Nanobody variants against an Amnibacterium nucleotidyltransferase

A methionine stood out in the binding site on this target, a nucleotidyltransferase from Amnibacterium. Its flexible, nonpolar side chain projected from a helix, and in the starting model the nanobody's framework and binding loops (CDRs) gathered around it. Nothing here rests on binding measurements; every structure and effect was predicted.

Target sequence, possibly one domain of the protein: MAVAIGSPQDADLVTGSSGRPRLLRWHARTYRVTDAPTPLEDALASMTTHPLPVHGWRFQGTCTHDGETLVFDVVALGAGWRVLKTYA

Starting nanobody: EVQLVESGGGLVKPGGSLRLSCAASGFTVNNEFLFWFRQAPGKEREFVSAILGFDVPLYADSVKGRFTISRDNAKNSLYLQMNSLRAEDTAVYYCVTHRIEGGRDYVYWGQGTLVTVSS

Co-folded model of the target and the binder:
């Protein structure tokens, strides 16, 4: 059975029972979440007094293979997740 | 320096259309988080629309189906196509970007363009 391959920015986000990110699979790499994730709507909240209509997360992830550490902005899109931006 | 300059506002009758433009300089719009906000007289500034990484669009419920956000990387510009305009859409519309630079959040706002929807 073949699994459909999404766009390069499609991601597999593993969450804990509380819904918080624990692990990100993206670009054939696995990143363990290594900080306290922030809801993306809170990270962008400085612009308005009302919540933005976005459901997502900002978190630091560390690659399990080589220790590459990036900050990720991810968003829930349909039934899946997409990486919007990374920061070194 | 980061600058955002809006244009395309004006007076239009209810049911009409306008297209707002935002010319960006000091950064490239590609893969940036870009927003339209508006502020009506006597009201708080409110979110209208956003275009996020890989052109993921967001819309306030009040404008869904009537407004379309887009960007043109070649012209380094952001657009808002506004259709089926209503009196309650009267506001100053602002182009906005949110950037992280050196670990700090920066929010840059344009000066705004006035849209008046009136008979």
């Amino acid at each position: 059975m073949a699994v459909a391959i999404g766009s390069p920015q499609d991601a597999d986000l593993v969450t804990g029972s509380s819904g918080r990110p624990r692990l990100l699979r993206w670009h054939a790499r696995t990143y363990r979440v290594t900080d306290a994730p922030t809801p993306l709507e809170d990270a962008l909240a400085s612009m308005t007094t009302h919540p933005l209509p976005v459901h997502g997360w900002r978190f630091q992830g560390t690659c399990t293979h080589d220790g590459e550490t990036l900050v990720f902005d991810v968003v829930a899109l349909g039934a899946g997740w997409r990486v919007l931006k990374t920061y070194a | 320096e980061v600058q955002l300059v809006e244009s395309g506002g004006g007076l239009v009758k209810p049911g009409g259309s306008l297209r707002l433009s935002c010319a960006a300089s000091g950064f490239t719009v590609n893969n940036e988080f870009l927003f339209w906000f508006r502020q009506a007289p006597g009201k708080e500034r409110e979110f209208v629309s956003a275009i996020l990484g890989f052109d993921v669009p967001l819309y306030a419920d009040s404008v869904k189906g009537r407004f379309t956000i887009s960007r043109d990387n070649a012209k380094n510009s952001l657009y808002l196509q506004m259709n089926s305009l209503r009196a309650e859409d009267t506001a100053v519309y602002y182009c906005v970007t949110h950037r992280i630079e050196g670990g700090r959040d920066y929010v840059y706002w344009g000066q705004g363009t006035l849209v008046t929807v009136s008979s």

Residues are numbered sequentially along each chain, not by an antibody scheme. The methionine, target M47, lay against binder F35, F37, H98 and V107. On the target's strands, L84 met binder F33, L52 and V56, while target K85 and R58 formed salt bridges with binder E32 and D105, respectively. Each step made mutations in the running best nanobody and was judged against it.

Step 1. F33->S and F35->Y were made together in CDR1. F33 had rested on target D73, L84 and K85, and F35 on target M47. The variant scored far below the starting design and was dropped. It could not be placed on the target with confidence, so its contacts were unknown. Serine removed a large nonpolar surface and tyrosine added a polar group near the methionine; either might have been responsible.

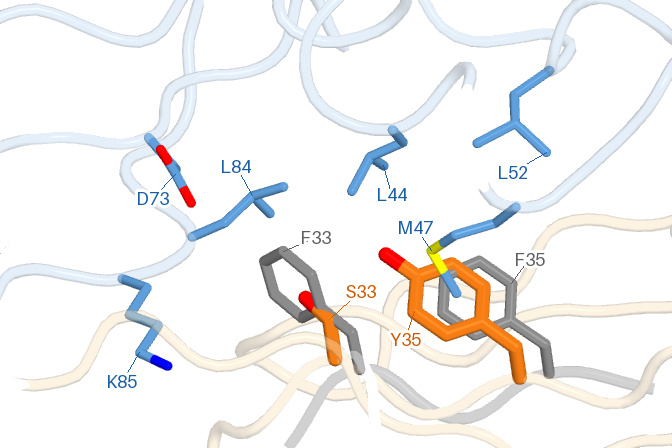
Binder mutations F33->S and F35->Y, with old side chains in gray, new ones in orange, and target residues including M47, D73, L84 and K85 in blue. In every panel, a dashed line is a polar contact in that particular model; the text goes by what most predictions agree on, which may be fewer bonds.

Step 2. I100->Y changed a CDR3 residue that lay against target R58 and Y87. Predicted binding was stronger, and this became the running best. Tyrosine kept both partners, and binder H98 gained a hydrogen bond to the backbone of target A43. A broad ring probably suited the flat faces of arginine and tyrosine better than a branched aliphatic chain did.

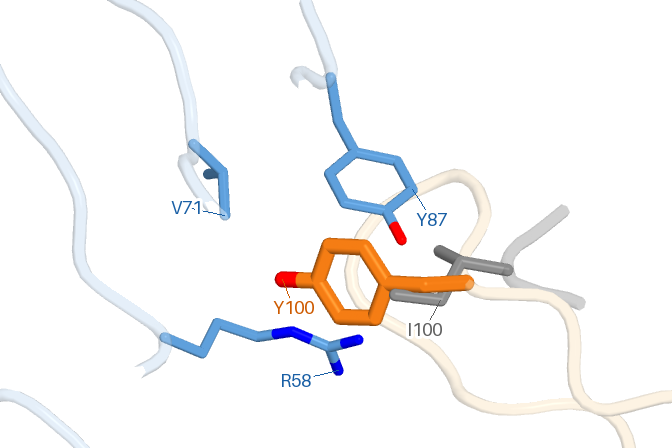
I100->Y beside target R58, V71 and Y87.

Step 3. Y100->V put a small, branched side chain in place of the ring touching target R58 and Y87. It came out behind in the prediction, so Y100 stayed. Valine still reached Y87 but no longer R58, which suggested that it was too short to span the pair.

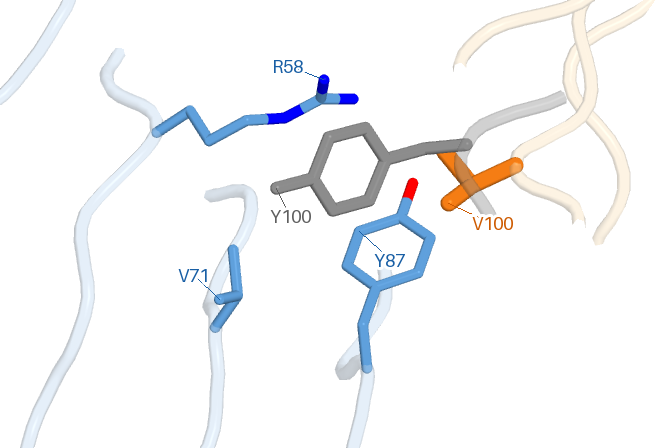
Y100->V with target R58, V71 and Y87.

Step 4. Y59->F in CDR2 accompanied Y100->E. Y59 had only grazed target P53, whereas Y100 leaned on target R58 and Y87. The modelled interaction got much weaker, and neither mutation was kept. F59 grazed P53 as before. E100 touched Y87 but lost R58, forming no salt bridge despite the opposite charge. The missing ring at 100 seemed the likelier cause, although the mutations were not separated.

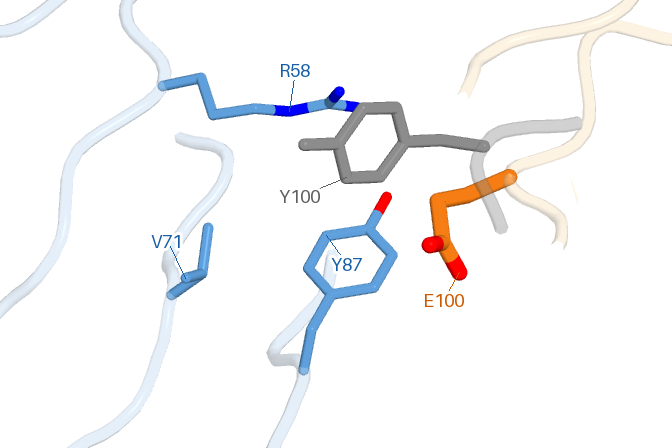
Y100->E near target R58, V71 and Y87.

Step 5. G53->V added a side chain to a CDR2 glycine that just brushed target L84. The variant underperformed badly in silico and was set aside. No reliable bound arrangement emerged. Glycine fits tight spaces and allows backbone angles that valine resists, so crowding or a distorted loop was a plausible cause. A residue with little contact could evidently still matter.

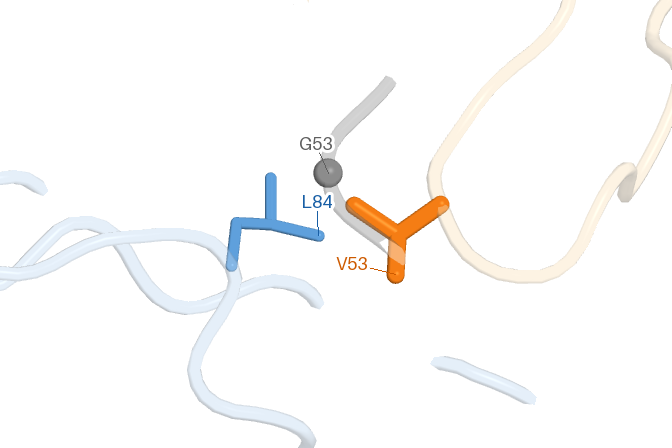
G53->V next to target L84.

Step 6. L58->F enlarged a CDR2 residue that, in the running best, touched target V54. Predicted binding was about the same, and leucine remained. The ring reached target P53 and V75 as well as V54, and binder L52 also met target V54. The wider contact brought no evident benefit, for reasons the model left unclear.

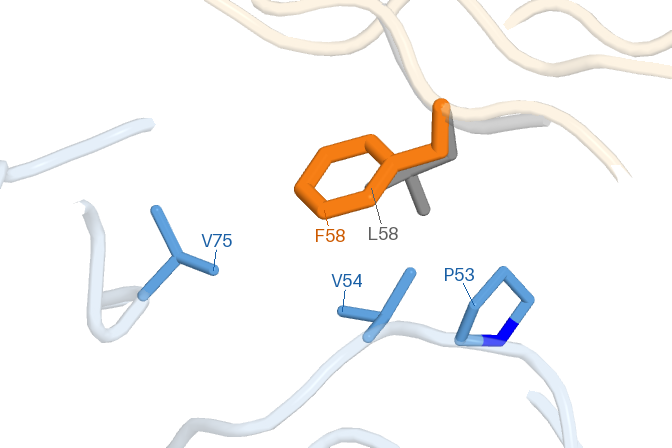
L58->F with target P53, V54 and V75.

Step 7. F33->I was paired with F54->Y in CDR2. At this stage F33 contacted target L44, D73, L84 and K85, and F54 contacted target Q9, V83 and L84. The pair came out far behind in the prediction and was discarded. The complex was too uncertain to read contacts from. As in step 1, the ring at 33 had been removed, which hinted at its importance, but both times another mutation came with it.

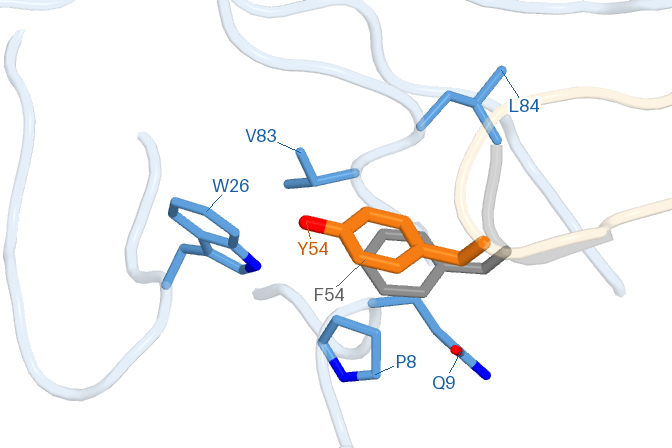
F54->Y among target P8, Q9, W26, V83 and L84.

Step 8. P57->T and L58->Y altered neighbors in CDR2. P57 had no lasting contact with the target, and L58 sat against target V54. This variant outperformed the running best in silico, and both mutations were carried forward. Y58 lay on target P53 and V54, while T57 made no consistent contact. Binder L52 gained target V54, and binder F54 lost target V83. Since phenylalanine at 58 had made little difference, the gain may have come from the tyrosine hydroxyl, from freeing the backbone of proline, or from both.

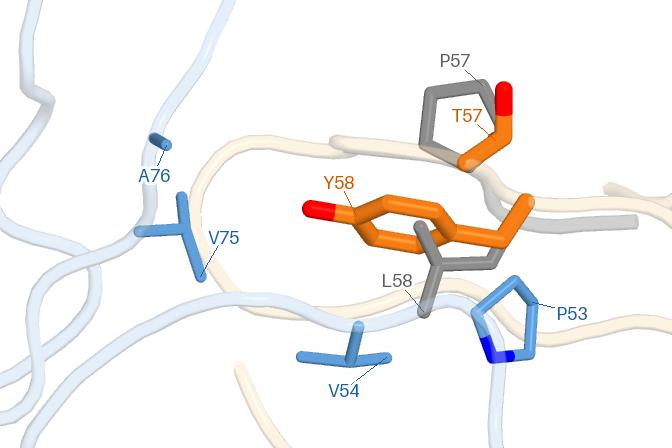
P57->T and L58->Y beside target P53, V54, V75 and A76.

Step 9. Y59->M was combined with Y100->E. Y59 had skimmed target P53, and Y100 had covered target R58 and Y87. Predicted binding was much weaker, so the running best stood. M59 had no stable partner, and E100 again held only Y87. Binder V56 lost target L77 and binder W109 lost target M47, though binder F54 gained target R82. Glutamate at 100, shared with step 4, was the natural suspect, but a need for Y59 could not be excluded.

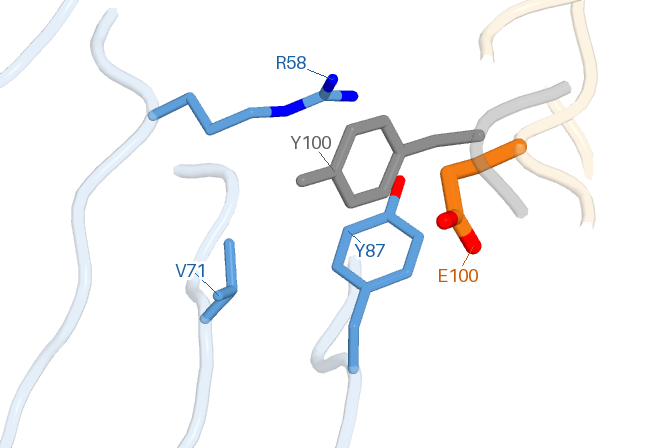
Y100->E shown with target R58, V71 and Y87.

Step 10. Y58->W placed a larger ring where tyrosine met target P53 and V54. It scored far below the running best, and Y58 was retained. Tryptophan kept those partners, added target V75 and hydrogen-bonded to the backbone of P53, while binder L52 lost target V54. The bulk may have disturbed nearby packing, but the contacts alone did not explain so large a drop.

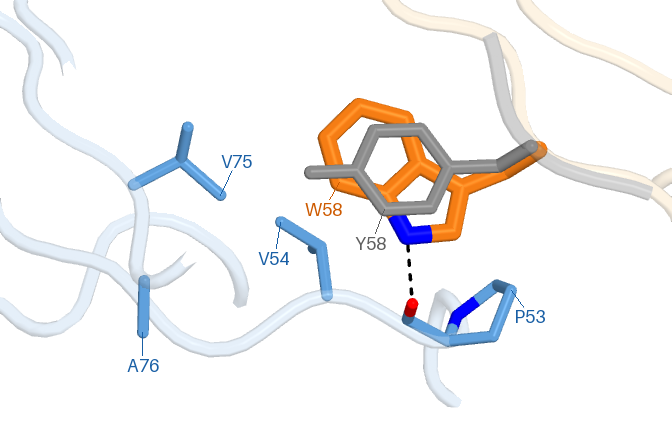
Y58->W with target P53, V54, V75 and A76.

Step 11. V107->Y changed a CDR3 residue resting on target M47. The modelled interaction became far weaker, and valine stayed. Y107 still touched M47 and hydrogen-bonded to the backbone of target A43 and L44. Elsewhere, binder E44 and F54 gained target H50 and R82, respectively. However, binder H98 lost both its hydrogen bond to A43 and its contact with M47. Tyrosine probably displaced H98 from the helix, at a cost the new bonds did not repay.

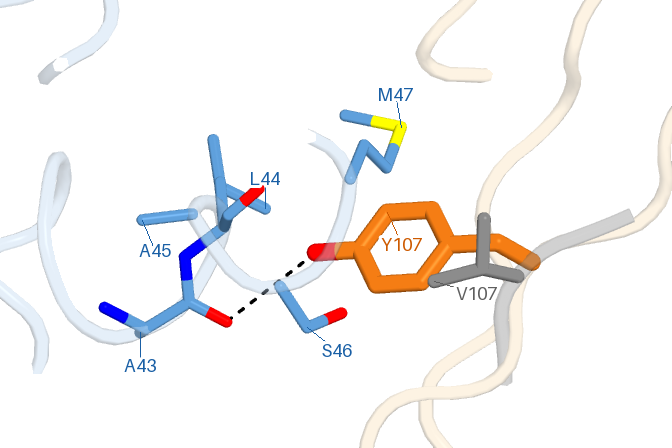
V107->Y alongside target A43, L44, S46 and M47.

Step 12. F54->N exchanged a ring, by then touching only target L84, for a small amide. The variant came out ahead in the prediction and became the running best. N54 nestled against target Q9 and hydrogen-bonded to it and to the backbone of target V83. This part of the site offered polar groups, which an amide could satisfy and a phenyl ring could not, and that likely accounted for the gain.

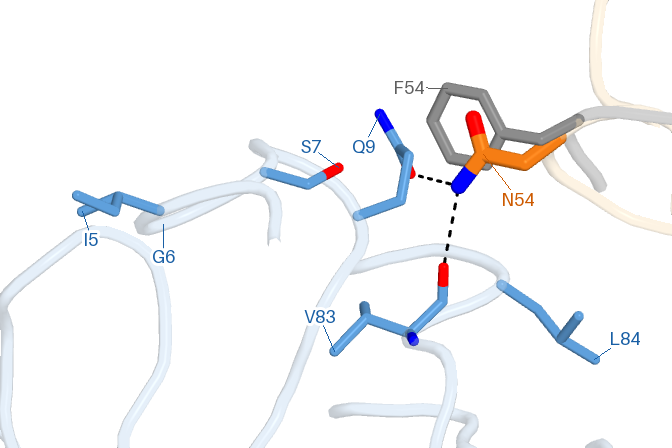
F54->N among target S7, Q9, V83 and L84.

Step 13. V96->E and Y100->W both lay in CDR3. V96 had lightly touched target M47, and Y100 had lain on target R58 and Y87. Together they underperformed by a wide margin in silico and were dropped. W100 kept both partners, but E96 made no persistent contact. Binder F35 shifted from target M47 to L44, whose backbone gained a hydrogen bond from binder H98. Binder N54 lost its hydrogen bond to target Q9, and binder V56 lost target L77. A charge beside the nonpolar cluster around M47 was the more plausible cause.

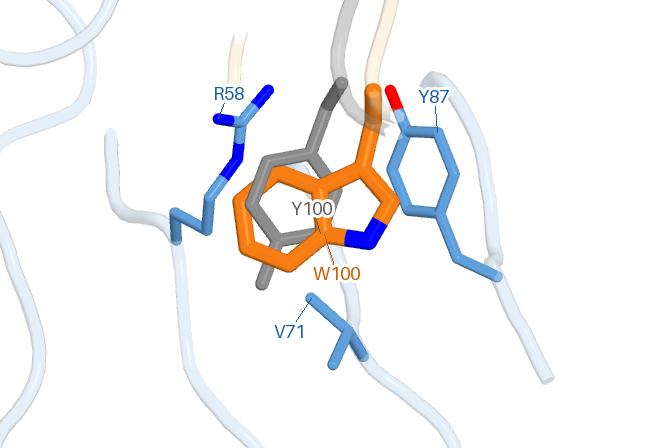
Y100->W near target R58, V71 and Y87.

Step 14. G53->L came with Y58->Q. The glycine had made glancing contact with target L84, and the tyrosine had covered target P53 and V54. The variant scored far below the running best and was not kept. Modelling gave no dependable placement. The result echoed step 5, so a side chain at 53 may have been enough, although losing the ring at 58 could have contributed.

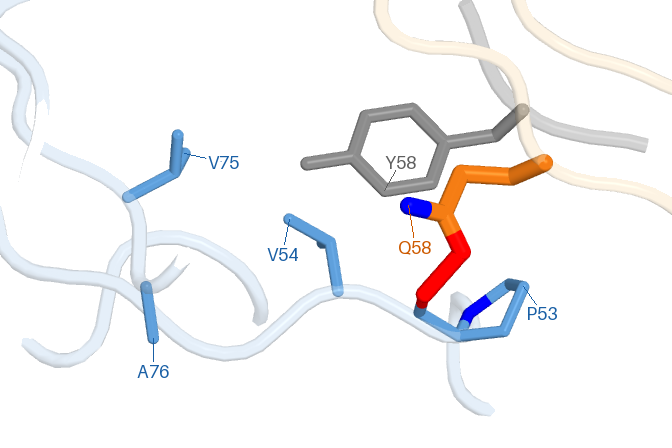
Y58->Q beside target P53, V54, V75 and A76.

Step 15. F33->W and Y100->W enlarged two aromatic residues. F33 had been touching target D73 and L84, and Y100 target R58 and Y87. Predicted binding was far weaker, and both mutations were left behind. The old partners remained, with W33 adding target L40 and L44 and W100 adding target V71. Target M47 gained binder V96 but lost binder W109. An oversized ring at 33 might have shifted the binder against the helix, though the contacts gave no clear answer.

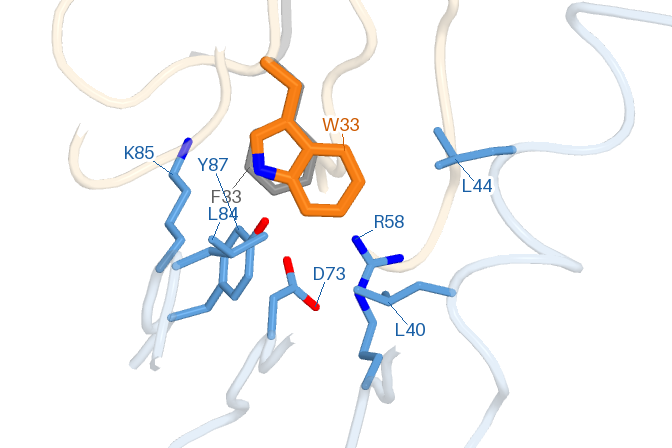
F33->W among target L40, L44, D73 and L84.

Step 16. N54->P was made with Y100->W. N54 had hydrogen-bonded to target Q9 and the V83 backbone, while Y100 sat on target R58 and Y87. The prediction came out roughly level, leaving the running best in place. Proline gave up those bonds and touched target L84, W100 added target V71, and binder D55 formed a salt bridge with target R82. Gains may have offset losses. Tryptophan at 100 thus appeared tolerable, which pointed toward V96->E and F33->W as the problems in steps 13 and 15.

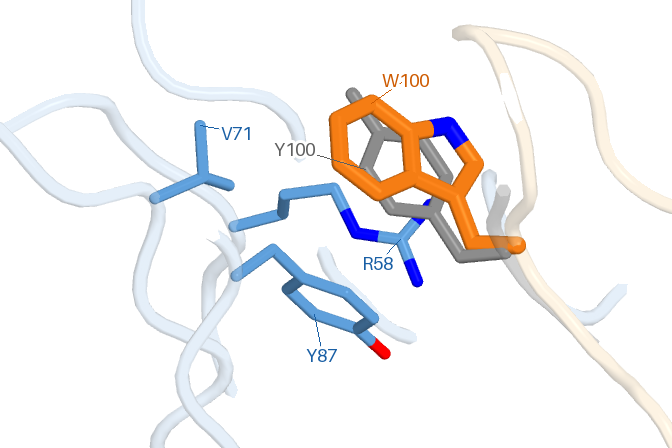
Y100->W with target R58, V71 and Y87.

Step 17. N54->E and V107->I changed, respectively, the amide bonded to target Q9 and V83 and the valine on target M47. The modelled interaction was essentially unchanged, and neither was adopted. E54 traded the amide's bonds for a salt bridge with target R82. Binder D55 also paired with R82 and hydrogen-bonded to target S7. I107 touched target S46 as well as M47, while binder V56 lost target L77. One polar network had apparently replaced another, and isoleucine seemed to fit where tyrosine had not.

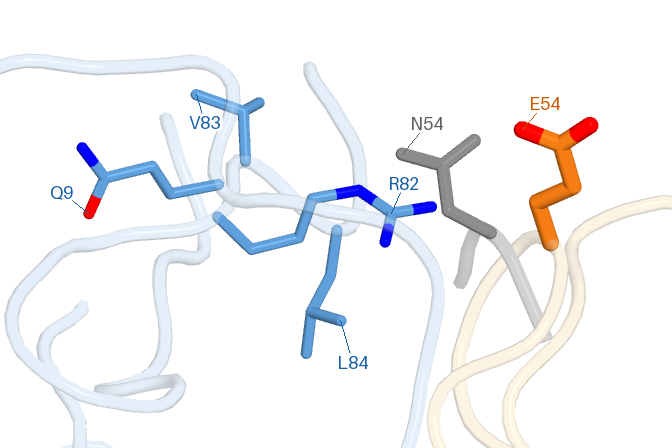
N54->E near target Q9, R82, V83 and L84.

The best design overall was the one from step 12, carrying F54->N, P57->T, L58->Y and I100->Y. It scored far above the start, and its interface was predicted with confidence.

Final nanobody: EVQLVESGGGLVKPGGSLRLSCAASGFTVNNEFLFWFRQAPGKEREFVSAILGNDVTYYADSVKGRFTISRDNAKNSLYLQMNSLRAEDTAVYYCVTHRYEGGRDYVYWGQGTLVTVSS

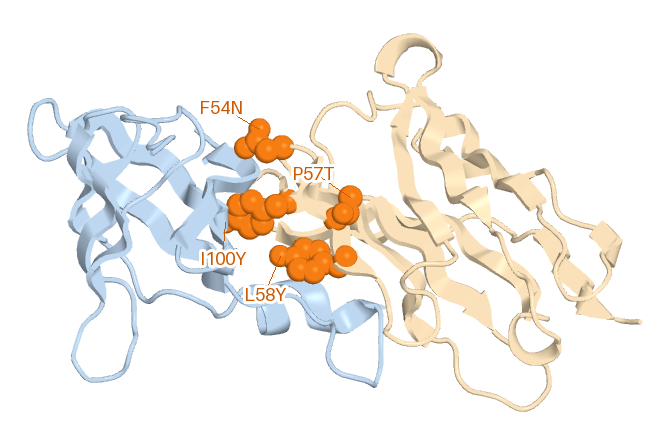
The whole final complex, with the target in pale blue, the binder in pale orange and side chains that differ from the start as orange spheres.

The predictions favored a largely nonpolar enclosure for target M47, built from binder F35, F37, H98, V107 and W109, with H98 also bonded to the helix backbone. A compact aliphatic residue suited binder position 107. Target L84 was covered by binder F33, L52 and V56, with glycine preferred at 53. Salt bridges from binder E32 and D105, and framework contacts from E44 and F47, persisted but were never tested by mutation.

At binder position 100, the predictions favored an aromatic ring spanning target R58 and Y87, with tyrosine best supported. They favored tyrosine at 58, together with threonine at 57, beside target P53 and V54. Binder position 54 did better with asparagine than phenylalanine, although proline and glutamate were tolerated in combinations that engaged target R82.

The clearest things to avoid, by prediction, were valine at binder position 53, tryptophan at 58 and tyrosine at 107, even though the last two made new hydrogen bonds. Valine at 100 carried a smaller penalty. Paired mutations argued, less directly, against replacing F33, against leucine at 53, and against glutamate at 96 or 100.